The target is a calcineurin-like phosphoesterase domain-containing protein from Actinomycetes, possibly just one domain of it. The site is a patch of loops and neighbouring strand and helix residues, where several aspartates lie beside hydrophobic side chains.

Target sequence: MFVTAHLSDNHLDGGDRADERTARVMRYLEGLATPVDAILVTGDISDHGTVEEYRRAAELFKTETPLFTCPGNHDKRGPFREGLLGQAPDESPVNVAHTVGDVTFVMADSSIPGKPDGQFDDETMAWLDSVLADGDGPAFIAFHHPPVPLGLPLVDAMRQYGEDKLAEVLSRHPRVVALLCGHVHTAASTTFAGVPLRSAPSVGSSILFPWEENGLRHWSEGGPIDYDLPPSLLFHVLHDDGRLTTHQRVVP

Starting nanobody (VHH): EVQLVESGGGLVQPGGSLRLSCAASGFTFSFYSMAWFRQAPGKEREGVSGIRSFGGKTYYADSVKGRFTISSDNAKNTVYLQMNSLRPEDTAVYYCARITGKKLGKLVEEDFDYWGKGTLVTVSS

Co-folded model of the target and the binder:
Amino acid sequence: MFVTAHLSDNHLDGGDRADERTARVMRYLEGLATPVDAILVTGDISDHGTVEEYRRAAELFKTETPLFTCPGNHDKRGPFREGLLGQAPDESPVNVAHTVGDVTFVMADSSIPGKPDGQFDDETMAWLDSVLADGDGPAFIAFHHPPVPLGLPLVDAMRQYGEDKLAEVLSRHPRVVALLCGHVHTAASTTFAGVPLRSAPSVGSSILFPWEENGLRHWSEGGPIDYDLPPSLLFHVLHDDGRLTTHQRVVP
Amino acid sequence: EVQLVESGGGLVQPGGSLRLSCAASGFTFSFYSMAWFRQAPGKEREGVSGIRSFGGKTYYADSVKGRFTISSDNAKNTVYLQMNSLRPEDTAVYYCARITGKKLGKLVEEDFDYWGKGTLVTVSS
Repeated sequence: MFVTAHLSDNHLDGGDRADERTARVMRYLEGLATPVDAILVTGDISDHGTVEEYRRAAELFKTETPLFTCPGNHDKRGPFREGLLGQAPDESPVNVAHTVGDVTFVMADSSIPGKPDGQFDDETMAWLDSVLADGDGPAFIAFHHPPVPLGLPLVDAMRQYGEDKLAEVLSRHPRVVALLCGHVHTAASTTFAGVPLRSAPSVGSSILFPWEENGLRHWSEGGPIDYDLPPSLLFHVLHDDGRLTTHQRVVP
Repeated sequence: EVQLVESGGGLVQPGGSLRLSCAASGFTFSFYSMAWFRQAPGKEREGVSGIRSFGGKTYYADSVKGRFTISSDNAKNTVYLQMNSLRPEDTAVYYCARITGKKLGKLVEEDFDYWGKGTLVTVSS
């Protein structure tokens, strides 16, 4: 079996809290009796999109395990490249494909600069199609913004739009095992265009559900967010027969 | 630690058969494409056969097509090379190799990151 650890939404902000929670999760992963095959971080790594926050992320994410990232709505493309990826600043979408053995990780940029919601532009859609055509092993597409509502009205307003084009790309590439997202700060399980979709819980904070107390609290009042619940992550287990099993792990 | 251990080499007469095995450990075997290379005395190491972990696609050098068969057993973390109708020119040290995460196609050494120590096959009368 091939095991992927999936975390999201660290929101590093120059303070100690997000740093400690991120370090705690990374220490947990480094302490496993058997290392996972890959680690994904699906955006909102930085809270303000500063180079300093990304340099801190790079320090915290140091590991011998393959670790792949994509940006979210709080991330900024230029500083993301400079501070996290060690690249020259650039404002084009941060789209990168990786392989571990025969498994492909397509890390796609769903961000729209300066906006909370997401979209894959035509360049990113063409790139997705091209990368997925170049191979025949199992592939994951990872990006920040889920392309469907998840029953979380205050966050669903900031989802990925233009999903019909994504559905068309998926119809051409049955090698895609799952869509792996962040953004919503909770472990959610659904489908999109016949493909499993899984959102990772947040390292930084947890969403309160609309049916809970304060679950509809306006963003101007702090939003439907709980800062006290411990961080958690997902393990995606890809079986030899192509089945995918997803587990959630709380890191106390 | 990634380890690849070849076995099954030996002396065989022309027209004979051997089955080589490569026991793998230290990585998630069923998700890595594997290949056999060989090096004859005084020659460069060359690709012989490869197998993808998904879809079962196999690749053969022209010199071995129809005579050699590659297969794998995920339960045993082992890749095999069945060599039939052996010829003196098949005499070589045979190496097992693991792909670097590139699509398995043309068998070039640079696409493989871990190698076994090899097993000697001698085909002579």

Nothing here is measured: every structure and outcome is a prediction. Numbering runs sequentially along each chain and follows no antibody scheme.

At the start, the binder's CDR1 lays Phe31 against target Met1, Phe2, Val103 and Leu238, while its Thr28 and Ser30 hydrogen-bond to target Asp37 and Asp240, respectively. Binder Ser33 and Ser53 both hydrogen-bond to target Asp102, and binder Arg52 forms a salt bridge with target Asp136.

## Mutant 1: positions 31 and 99

With Phe31→Ile in CDR1 and Ile99→Leu in CDR3, predicted binding is improved. The smaller Ile31 keeps the backbone hydrogen bond to target Asp102 and the contact with Phe2, adds Gly101, and leaves Met1, Val103 and Leu238. The nanobody shifts, losing the Thr28 and Ser30 bonds, while its CDR2 Phe54 settles against target Met1, Phe2 and Val103. Position 99 only grazes target Asp102 either way. The repacking may explain the gain, though neither mutation is tested alone. Both are carried forward.

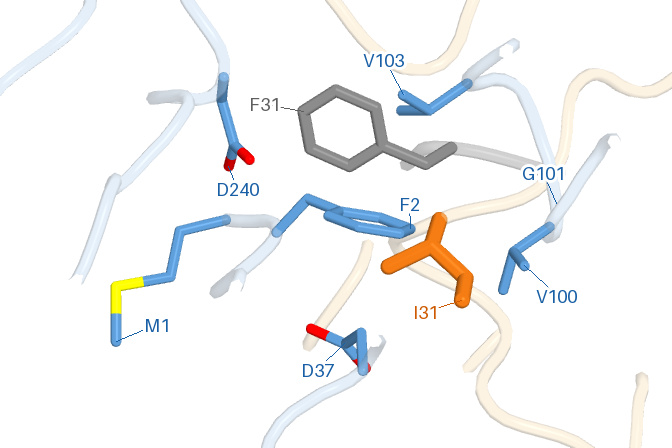
Phe31→Ile near target Met1, Phe2 and Gly101, with the old side chain gray, the new one orange and target residues blue. Throughout, dashed lines are the polar contacts of just the one model drawn; the discussion ignores those that don't recur across predictions.

## Mutant 2: positions 103 and 105

Lys103→His and Gly105→Ser, both in CDR3, give a predicted gain. Lys103 lies along target Asp134, Gly135 and Asp136 and bonds to the Ala133 backbone; histidine stays against the first two and bonds to the Gly135 backbone instead. Ser105 retains glycine's backbone bond to target Asp136 and adds one from its hydroxyl, plausibly securing the loop. This becomes the best design so far.

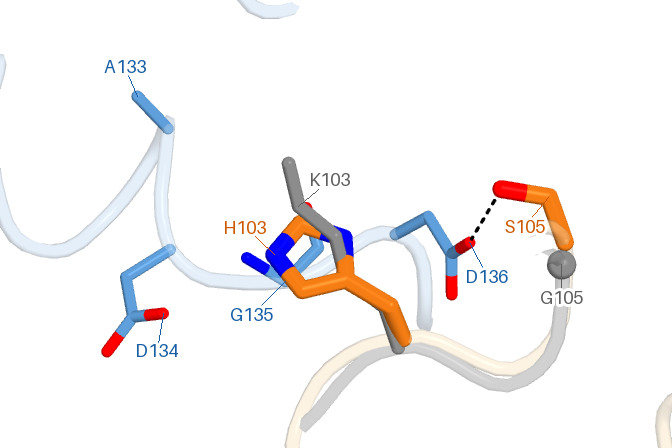
Lys103→His and Gly105→Ser beside target Ala133 through Asp136.

## Mutant 3: positions 31 and 56

Ile31→Val in CDR1 with Gly56→Arg in CDR2 leaves predicted binding essentially unchanged. Valine holds on to target Phe2 and the Asp102 backbone but loses Gly101. Arginine forms a salt bridge with target Asp240, which glycine hardly reaches. The effects may cancel, or both may be small. Neither mutation is kept.

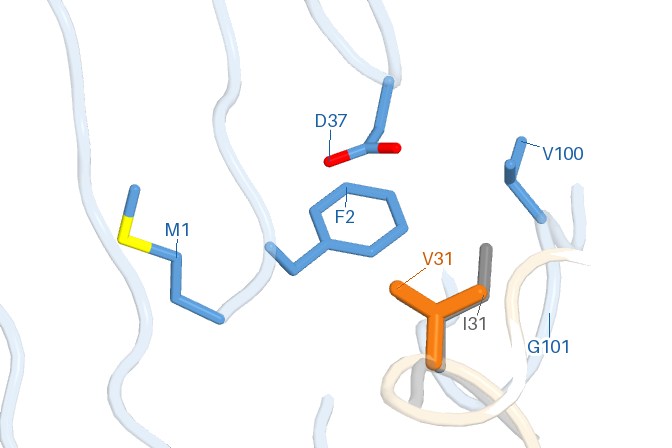
Ile31→Val beside target Phe2 and Gly101.

## Mutant 4: positions 52 and 105

On combining Arg52→Thr in CDR2 with Ser105→Arg in CDR3, predicted affinity falls. In the best design so far, Arg52 pairs with both target Asp102 and Asp136, whereas the short, neutral threonine makes no lasting contact. Arg105 trades serine's hydrogen bonds for a salt bridge to target Asp136, which apparently cannot replace a charge held between both carboxylates. The pair is dropped.

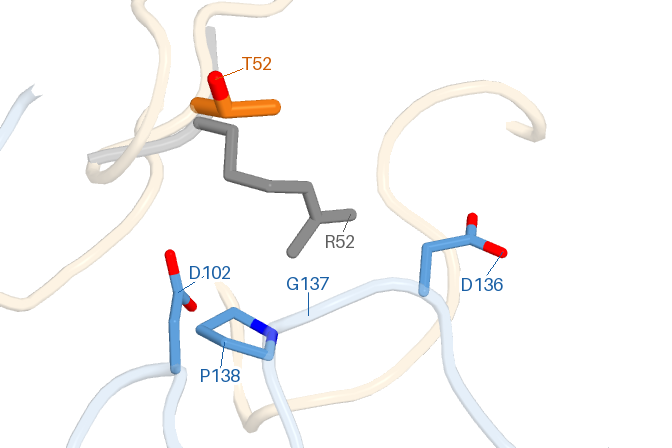
Arg52→Thr near target Asp102 and Asp136.

## Mutant 5: positions 33 and 53

Ser33→Arg in CDR1 and Ser53→Leu in CDR2 bring a large predicted loss and are discarded. Both serines hydrogen-bond to target Asp102. The mutant cannot be placed reliably, so its contacts are unknown, but bulky side chains probably fit poorly where small hydroxyls meet the carboxylate.

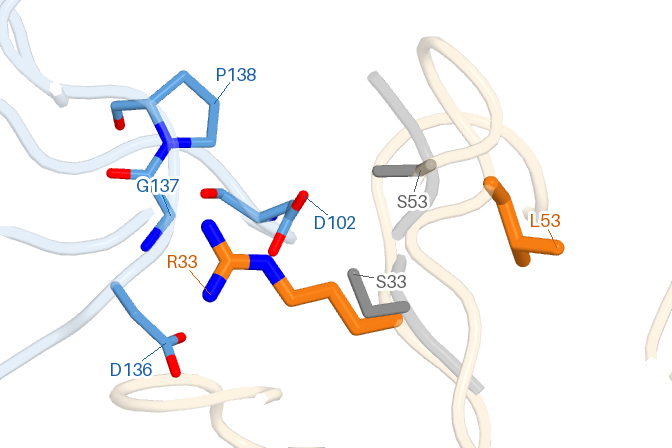
Ser33→Arg and Ser53→Leu overlaid on the earlier pose, near target Asp102 and Pro138.

## Mutant 6: positions 33 and 59

For Ser33→Asp in CDR1 with Tyr59→Asn in CDR2, the predicted effect is strongly negative. No dependable binding mode emerges, and neither is retained. Aspartate would replace a hydrogen-bond donor to target Asp102 with a like charge. That seems the likelier cause, since Tyr59 only brushes target Asp136.

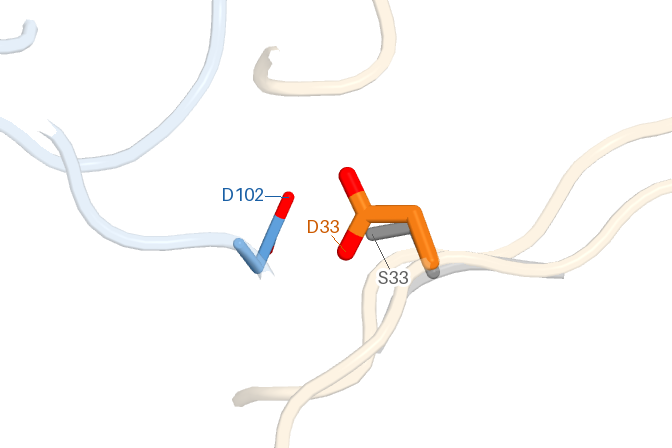
Ser33→Asp overlaid on the earlier pose, beside target Asp102.

## Mutant 7: positions 53 and 55

The CDR2 mutant carrying Ser53→Asp and Gly55→Leu is expected to be a much weaker binder and is set aside. Its placement is uncertain. Asp53 could repel target Asp102, the serine's partner, and leucine may disturb the loop shape that lets Gly55 bond backbone to backbone with target Asp240.

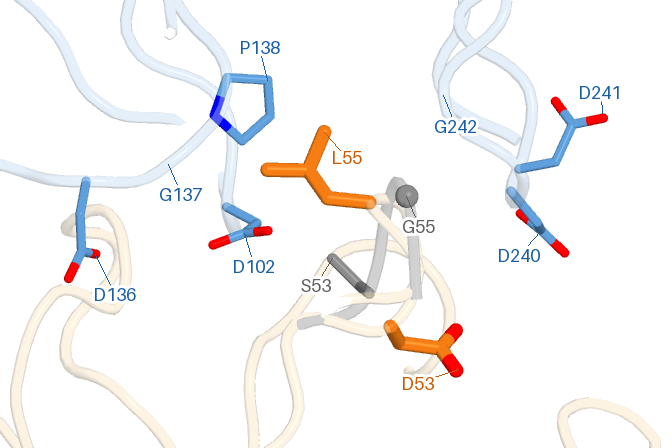
Ser53→Asp and Gly55→Leu superposed on the earlier pose, near target Asp102 and Asp240.

## Mutant 8: positions 56 and 99

With Gly56→Glu in CDR2 and Leu99→Lys in CDR3, predicted binding is greatly reduced, and both are dropped. Gly56 and Leu99 scarcely meet target Asp240 and Asp102, respectively, and the mutant has no trustworthy model, so contacts do not explain this. Repulsion between glutamate and target Asp240 is one possibility.

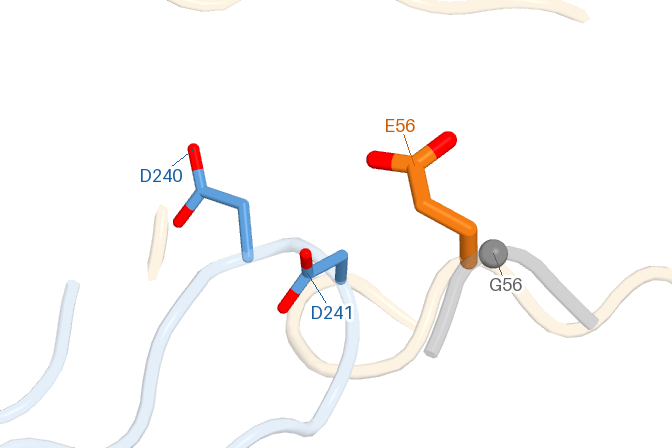
Gly56→Glu superposed on the earlier pose, near target Asp240 and Asp241.

## Mutant 9: positions 31 and 53

Ile31→Leu in CDR1 and Ser53→Asp in CDR2 make predicted affinity fall steeply, and are not kept. The complex is too uncertain to show whether leucine preserves isoleucine's contacts with target Phe2 and Gly101. Asp53 is shared with mutant 7, which strengthens the suspicion that an acid beside target Asp102 is costly.

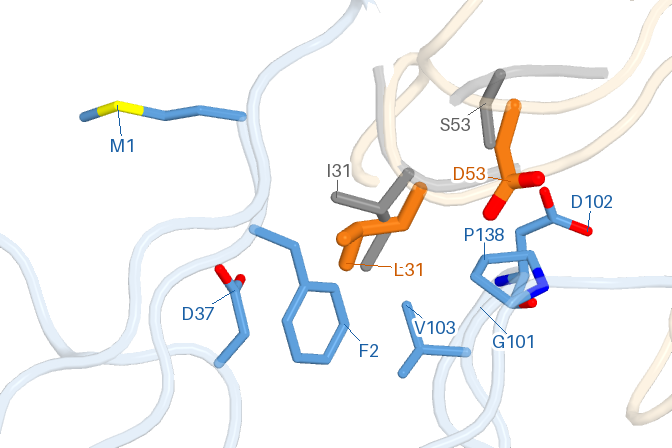
Ile31→Leu and Ser53→Asp placed on the earlier pose, near target Phe2 and Asp102.

## Mutant 10: positions 31 and 52

Pairing Ile31→Tyr in CDR1 with Arg52→Phe in CDR2 produces a large predicted loss, so the best design so far stands. There is no convincing pose in which to judge tyrosine's fit against target Phe2. Phenylalanine, however, cannot supply arginine's salt bridges to target Asp102 and Asp136, a likely penalty.

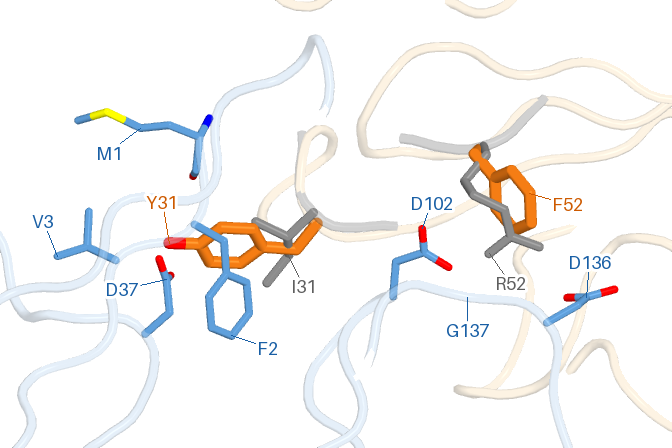
Ile31→Tyr and Arg52→Phe placed on the earlier pose, near target Phe2, Asp102 and Asp136.

## Mutant 11: positions 31 and 55

Ile31→Phe in CDR1 with Gly55→Arg in CDR2 has a strongly negative predicted effect and is discarded. Phe31 returns to target Met1, Phe2 and Leu238, and the nanobody moves, recovering its Thr28 and Ser30 bonds. But Arg55 loses glycine's backbone bond to target Asp240 without finding a stable partner, and binder Phe54 leaves target Met1, Phe2 and Asp102. The CDR2 losses appear to outweigh the recovered contacts.

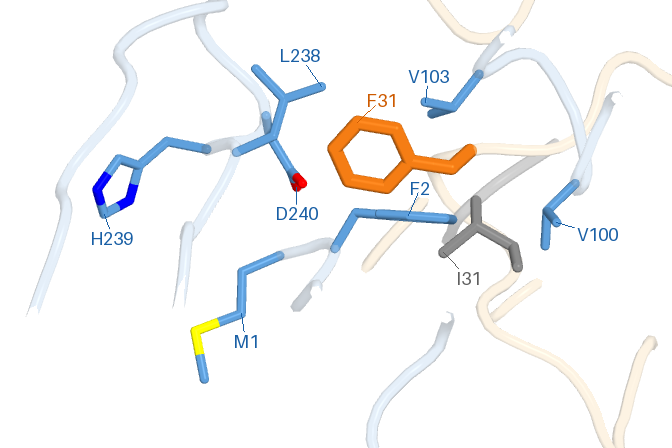
Ile31→Phe among target Met1, Phe2 and Leu238.

## Mutant 12: positions 52 and 104

With Arg52→Lys in CDR2 and Leu104→Gln in CDR3, predicted binding is sharply reduced. Lysine keeps the charge but loses both salt bridges, merely skimming target Asp136. Gln104 preserves the backbone bond to target Asp136 and adds one to the Asp102 backbone, while binder His103 switches its bond from target Gly135 to Asp134. Arginine's broad guanidinium group probably matters beyond its charge, although glutamine may share the blame. Neither is kept.

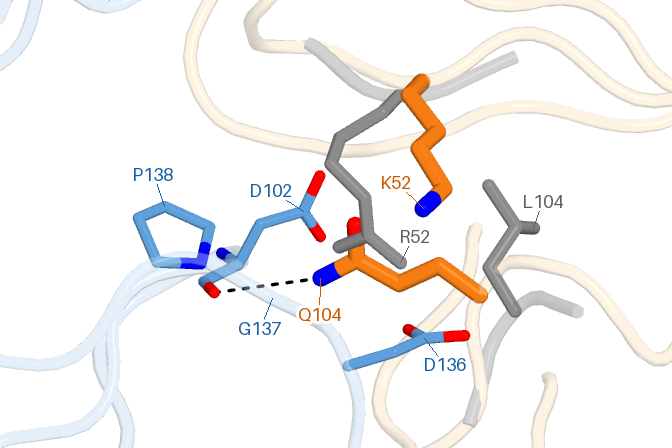
Arg52→Lys and Leu104→Gln near target Asp102 and Asp136.

## Mutant 13: positions 52 and 55

Arg52→Tyr and Gly55→Tyr, both in CDR2, are expected to make a far weaker binder and are dropped. The binding geometry is unresolved. Removing the charge between target Asp102 and Asp136 and crowding the backbone contact with Asp240 could both contribute.

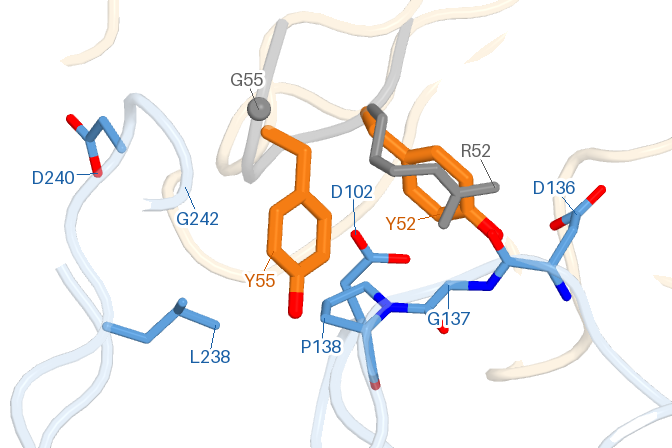
Arg52→Tyr and Gly55→Tyr overlaid on the earlier pose, near target Asp102, Asp136 and Asp240.

## Mutant 14: positions 31 and 109

With Ile31→Phe in CDR1 and Glu109→Pro in CDR3, predicted affinity rises, and both are carried forward. Phe31 now rests on target Phe2 and Asp37, giving up Gly101 but keeping the Asp102 backbone bond. Binder Phe54 loses target Met1 and His239. Neither residue at 109 engages the target steadily, so the contacts offer no clear explanation; proline might stiffen CDR3 or help by removing a negative charge. The contrast with mutant 11 suggests that Phe31's value depends on the accompanying mutation.

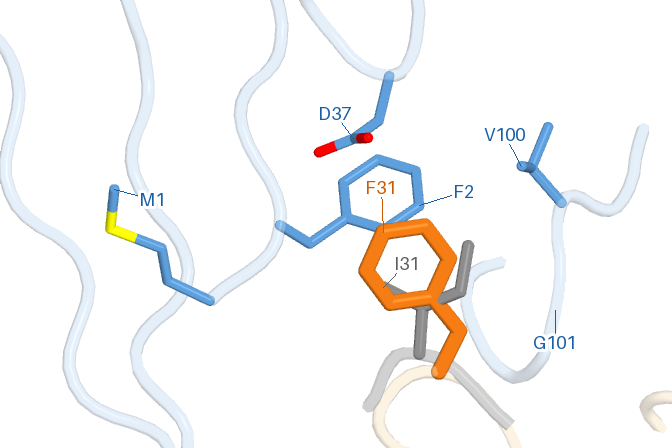
Ile31→Phe beside target Phe2 and Asp37.

## Mutant 15: positions 31 and 52

Phe31→Asn in CDR1 and Arg52→Asn in CDR2 lead to a large predicted loss and are not adopted. No reliable complex is found. Small neutral amides presumably replace neither the ring against target Phe2 nor the salt bridges to target Asp102 and Asp136.

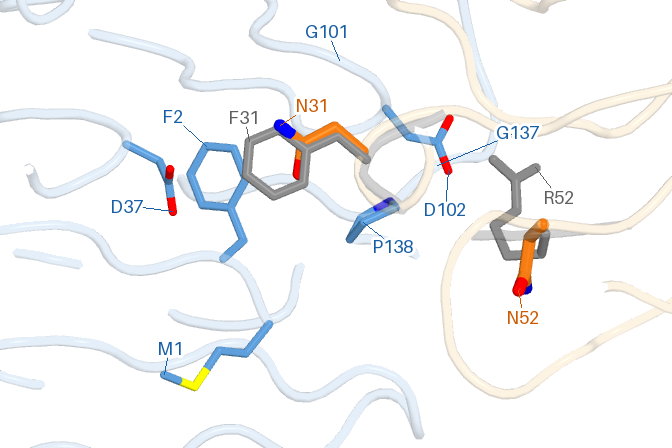
Phe31→Asn and Arg52→Asn overlaid on the earlier pose, near target Phe2, Asp37 and Asp102.

## What the predictions favor

The best design overall is mutant 14, with predicted binding much improved over the start and a confidently modelled interface. It carries Ile99→Leu, Lys103→His, Gly105→Ser and Glu109→Pro, with position 31 back at phenylalanine.

Final sequence: EVQLVESGGGLVQPGGSLRLSCAASGFTFSFYSMAWFRQAPGKEREGVSGIRSFGGKTYYADSVKGRFTISSDNAKNTVYLQMNSLRPEDTAVYYCARLTGKHLSKLVPEDFDYWGKGTLVTVSS

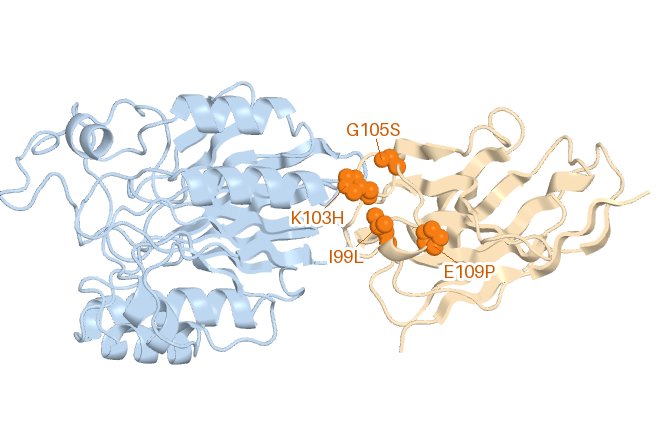
The final complex, with the target pale blue, the binder pale orange and side chains that differ from the start as orange spheres.

The predictions favor a binder that surrounds target Asp102 and Asp136 with hydrogen-bond donors: arginine at 52 spanning both, small hydroxyls at 33 and 53 for Asp102, and serine at 105 for Asp136. In CDR3, Lys102 pairs with target Asp134, His103 bonds to the target backbone at Ala133 and Gly135, and the loop's own backbone also holds Asp136.

Beside this polar core, they favor hydrophobic packing: phenylalanine or isoleucine at 31 against target Phe2, with valine apparently tolerated, and binder Phe54 against target Phe2, Val103, Pro138 and Leu238. Glycine at 55 supplies the backbone bond to target Asp240.

The changes to avoid, inferred throughout from paired mutations, are replacing Arg52 even with lysine, putting acids at 33, 53 or possibly 56, and adding bulk at 33, 53 or 55. A new salt bridge to this acidic surface does not guarantee a predicted gain.